Scientist: A phenylalanine sits on one helix of this site, a turn from a glutamate on one side and a lysine on the other. It belongs to our target, an ABC-three component systems C-terminal domain-containing protein from Bacteroidota.

The target sequence is: MIEQANNGAGNQYAALRDINIVEQSAKITSNFSEIINILGEQLGVNDSADSLPSSPFSPEDKISYNNVTTYKEIIDEFKVFVGKLSMIYNEYDKQGLNTTANTLLNIKLTYLKIKSKLLKENPSKNAIDVIRENADGIFLEVENQLFNEIKNSSNITASRDVINISLQVIMIDAFMRCKILEEPIKHVAS

The starting minibinder, 64 residues long, is: GKEEYLSQFDFNDEQKEQVDKFLDYNKSLMKAFEKFMGLSPKRKERLKKFLMFRLKRFVKRLQQ

Colleague: Every structure and binding effect here is computed from a model's assessment of the interface, not measured. The starting design has no reliable placement on the target, so its contacts are unknown.

Scientist: What does F33Y do, in the binder's second helix?

Colleague: Predicted binding stays about the same. The added hydroxyl leaves the placement uncertain, and the start remains the working design.

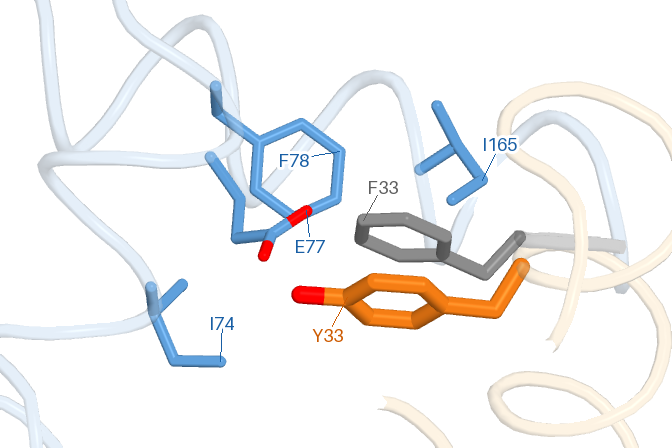
F33Y near target Glu77, Phe78 and Ile165, with the old side chain gray, the new one orange and target residues blue. Each close-up shows one of several predicted models, with close polar atoms joined by dashes; only those that persist from model to model count as bonds in the text.

Scientist: And F36I+F58L, replacing rings in the second and third helices?

Colleague: That mutant underperforms in silico. Lost aromatic packing could matter, but neither mutation is tested alone.

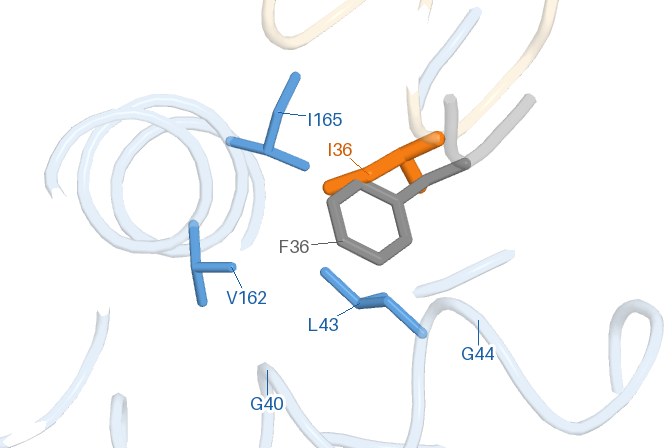
F36I with target Leu43, Gly44, Val162 and Ile165.

Scientist: S28E+A32Q puts longer, polar side chains on the second helix. What follows?

Colleague: The pair is predicted to diminish binding, with no dependable contacts to say why.

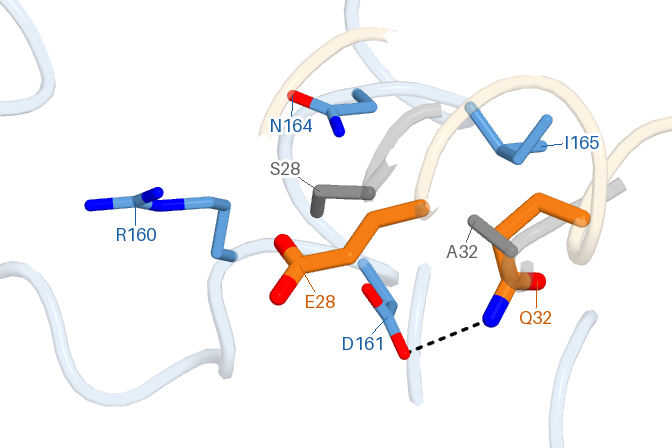
S28E+A32Q with target Arg160, Asp161, Asn164 and Ile165.

Scientist: What about Y25K+M37Q, on the same helix?

Colleague: It also underperforms in silico. Both mutations give up hydrophobic character, but their effects can't be separated.

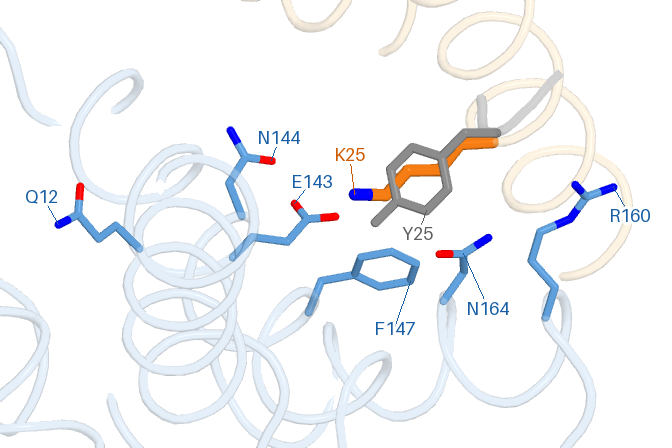
Y25K with target Glu143, Asn144 and Phe147.

Scientist: Suppose that helix gains leucines, with Q15L+S28L?

Colleague: Diminished binding is the prediction. The added hydrophobic surface doesn't settle where the binder sits.

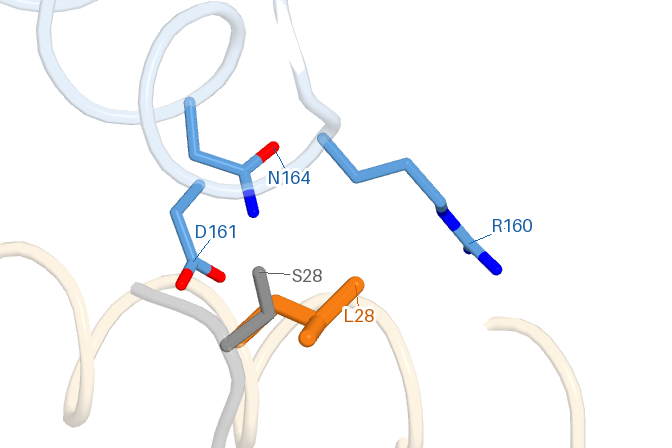
S28L with target Arg160, Asp161 and Asn164.

Scientist: And Q18L+Y25V, making two of its positions aliphatic?

Colleague: Against the working design, it underperforms in silico. Valine suits helices poorly, though that is only a possible cause.

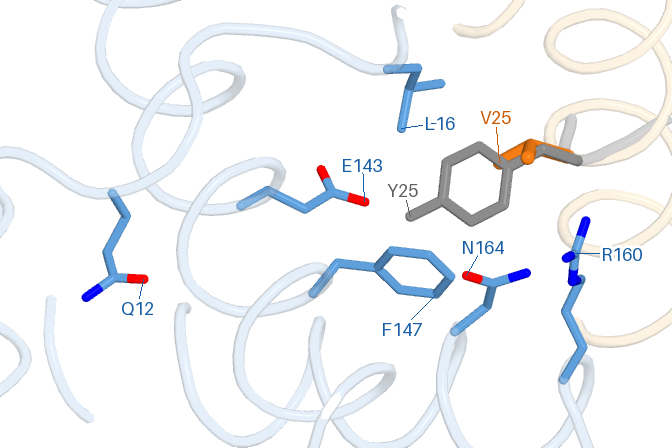
Y25V with target Glu143, Phe147 and Arg160.

Scientist: What does F22L do alone, still in the second helix?

Colleague: It is predicted to diminish binding. The ring may support the fold or the interface; the placement is too uncertain to tell.

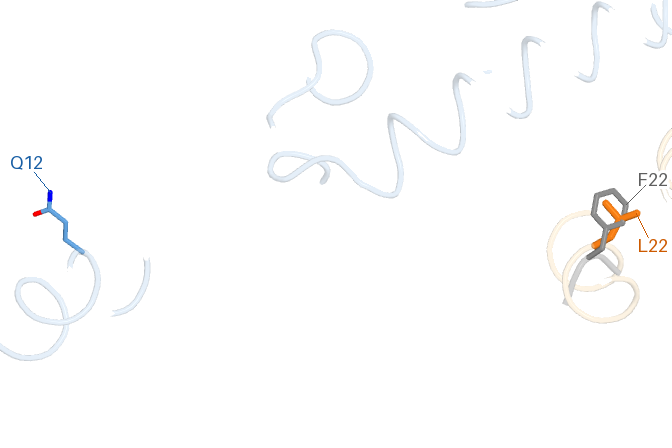
F22L with target Gln12.

Scientist: And Y25R, trading that helix's tyrosine for arginine?

Colleague: This mutant outperforms the start by a wide margin in silico and becomes the working design. The binder now has a defined position, with its Arg25 forming a salt bridge to target Glu143, hydrogen bonding to Asn144 and lying against Phe147. Arginine's flat, charged tip probably suits this mix of acid, amide and ring. Lysine offers the charge without that shape, though its earlier result also involves M37Q.

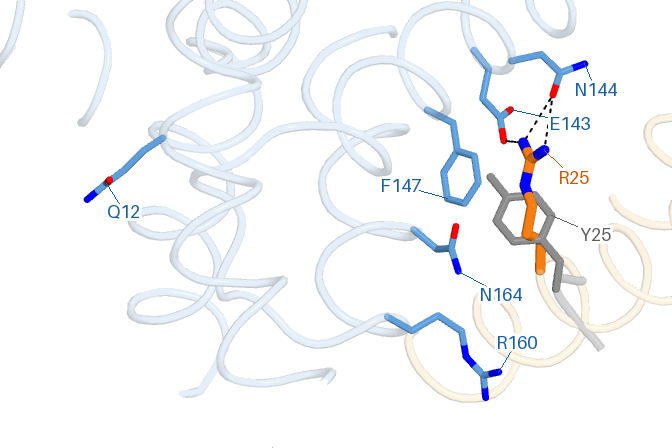
Y25R with target Glu143, Asn144 and Phe147.

Scientist: How about K21E+R57Y?

Colleague: Binder Lys21, in the second helix, has no consistent partner, while Arg57, in the third, rests against target Gly137. The pair is predicted to boost binding, and both are kept. Binder Glu21 forms a salt bridge with target Lys151. Binder Tyr57 covers target Gly137, Leu140 and Glu141, hydrogen bonding to the last. Glycine probably leaves room for the ring, but either mutation could supply the gain. Elsewhere, binder Arg54 meets target Leu140, binder Arg61 approaches the similarly charged target Lys117, and binder Phe50 leaves target Thr70.

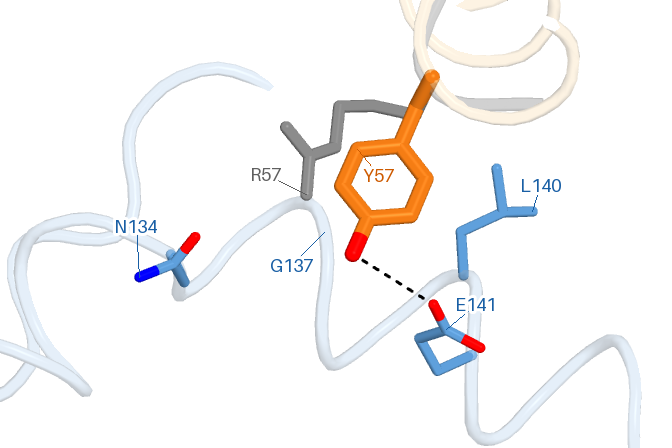
R57Y with target Gly137, Leu140 and Glu141.

Scientist: What happens with A32G+R43K?

Colleague: Binder Ala32 sits against target Asp161 and Ile165, and Arg43, in the binder's third helix, leans on target Glu77 and pairs with its charge. The mutant comes out level in silico and isn't kept. Binder Gly32 only grazes the alanine's partners, Lys43 preserves the salt bridge, and Phe50 regains target Thr70. Small losses and gains may cancel.

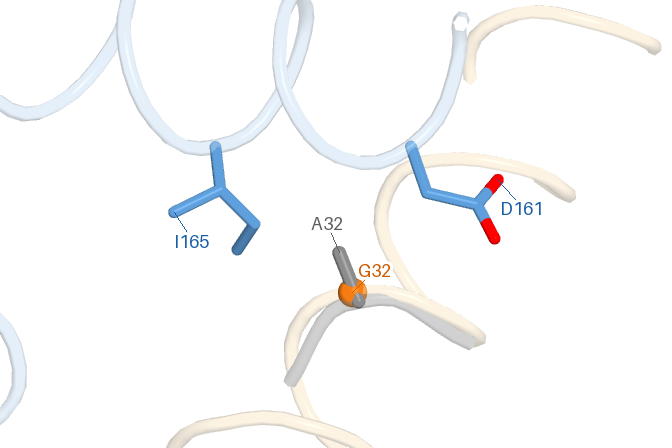
A32G with target Asp161 and Ile165.

Scientist: And A32G+F53W?

Colleague: Binder Ala32 has those same partners, and Phe53, in the third helix, touches target Thr70 and Asp136. This pair outperforms the working design in silico, so both carry forward. Binder Trp53 keeps the old ring's contacts and adds target Tyr71 and Gly137, while binder Gly32 again makes little contact. Binder Arg46 gains a salt bridge to target Glu73, binder Phe50 returns to target Thr70, and binder Ser28 trades a hydrogen bond with target Asn164 for contact with Arg160. The broader ring is a plausible cause, but F53W is never tested alone.

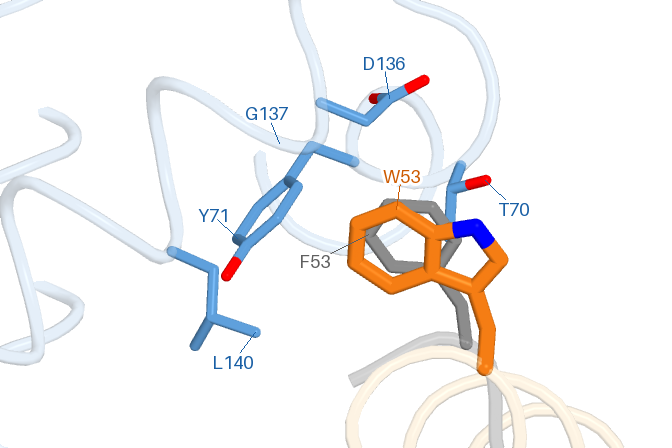
F53W with target Thr70, Tyr71, Asp136 and Gly137.

Scientist: What of F33M+R43H?

Colleague: Binder Phe33 nestles against target Glu77, Phe78 and Ile165, and binder Arg43 pairs with that glutamate. Predicted binding hardly moves, so the working design stands. Binder Met33 keeps only the hydrophobic partners, and His43 just brushes target Glu73 and Glu77. Binder Arg46 loses its bridge to target Glu77 and settles against Glu73. The bridges to target Glu77 therefore seem dispensable here.

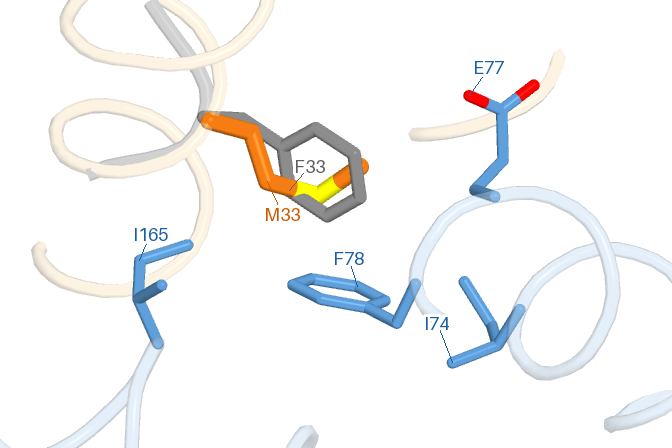
F33M with target Ile74, Glu77, Phe78 and Ile165.

Scientist: And E21S+F33Y?

Colleague: Binder Glu21 pairs with target Lys151, and binder Phe33 sits as just described. The result is roughly a tie in silico, and neither is adopted. Binder Ser21 scarcely reaches the lysine, but Tyr33 hydrogen bonds to target Glu77 while retaining Phe78 and Ile165. Binder Phe36 also gains contact with that isoleucine. These additions may offset the lost salt bridge.

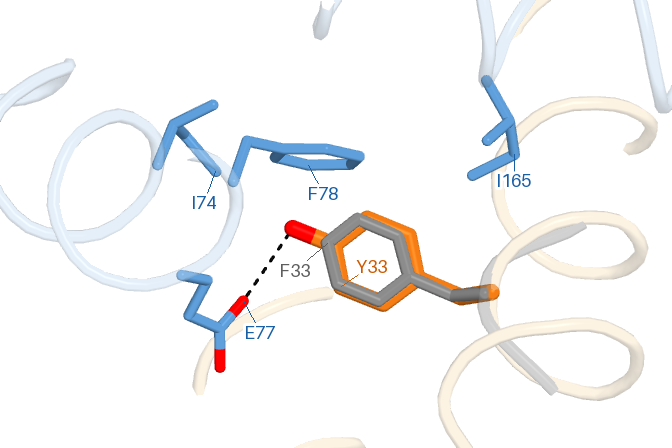
F33Y with target Ile74, Glu77, Phe78 and Ile165.

Scientist: What does R46K do in the third helix?

Colleague: Binder Arg46 bridges target Glu73 and Glu77. The swap leaves predicted binding essentially unchanged, and arginine stays. Lysine lies against target Glu73 and keeps that salt bridge alone, which apparently suffices.

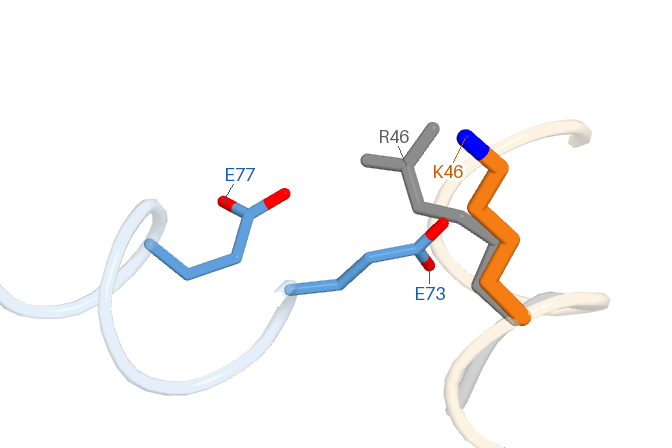
R46K with target Glu73 and Glu77.

Scientist: And R61K, further along?

Colleague: Binder Arg61 has a salt bridge to target Glu141 but lies near the positive Lys117. The mutant performs comparably in silico and isn't kept. The new lysine hardly meets the glutamate, so losing the attraction may balance relief from repulsion.

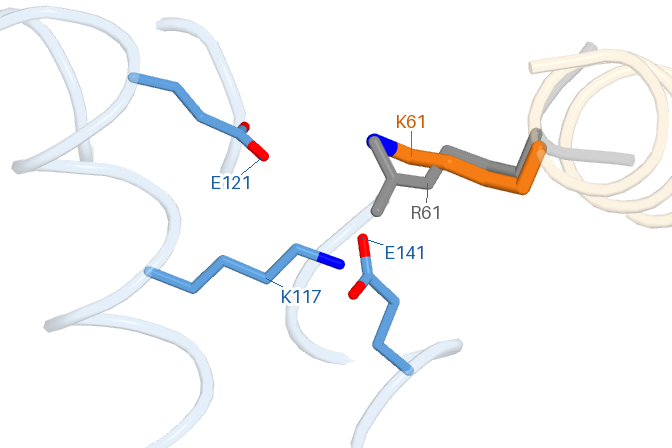
R61K with target Lys117, Glu121 and Glu141.

Scientist: How does S28A+R46K fare?

Colleague: Binder Ser28 rests on target Arg160, and binder Arg46 spans target Glu73 and Glu77. No appreciable change is predicted, so the working design holds. Binder Ala28 touches target Arg160 and Asn164, and binder Lys46 again pairs with target Glu73. The serine's hydroxyl appears unnecessary.

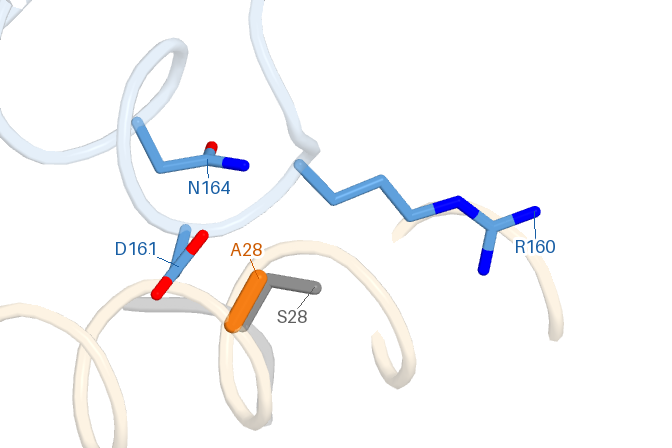
S28A with target Arg160, Asp161 and Asn164.

Scientist: Which design is best overall?

Colleague: The one carrying K21E+Y25R+A32G+F53W+R57Y. It far outperforms the start in silico, and its interface is confidently predicted.

Its sequence is: GKEEYLSQFDFNDEQKEQVDEFLDRNKSLMKGFEKFMGLSPKRKERLKKFLMWRLKYFVKRLQQ

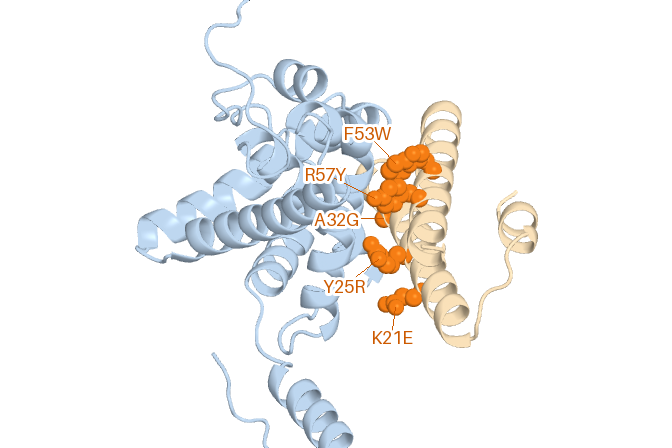
The final complex, with the target pale blue, the binder pale orange and side chains that differ from the start as orange spheres.

Scientist: So what does this target want from a binder?

Colleague: The predictions most clearly favor arginine at binder position 25, facing target Glu143, Asn144 and Phe147. They also favor large aromatics around target Gly137, with tryptophan at binder position 53 and tyrosine at 57, though each arrives with another mutation.

Hydrophobic side chains carry much of the remaining modelled interface. Binder Phe22 meets target Leu140, binder Leu29 and Phe33 meet target Ile165, and binder Phe36 meets target Leu43 and Val162. Binder Met37 covers target Phe78 and Phe81, and binder Phe50 covers target Tyr71 and Ile74.

Around them are complementary charges: acids at binder positions 21 and 24 for target Lys151 and Arg160, and bases at binder positions 43, 46, 54 and 61 for the target's glutamates. Several of these tolerate substitution, as does binder position 33 with methionine or tyrosine.

The predictions disfavor leucine at binder position 22. More tentatively, they disfavor lysine or valine at 25, glutamate or leucine at 28, isoleucine at 36 and glutamine at 37, since those come from paired mutations in a binder whose placement is uncertain.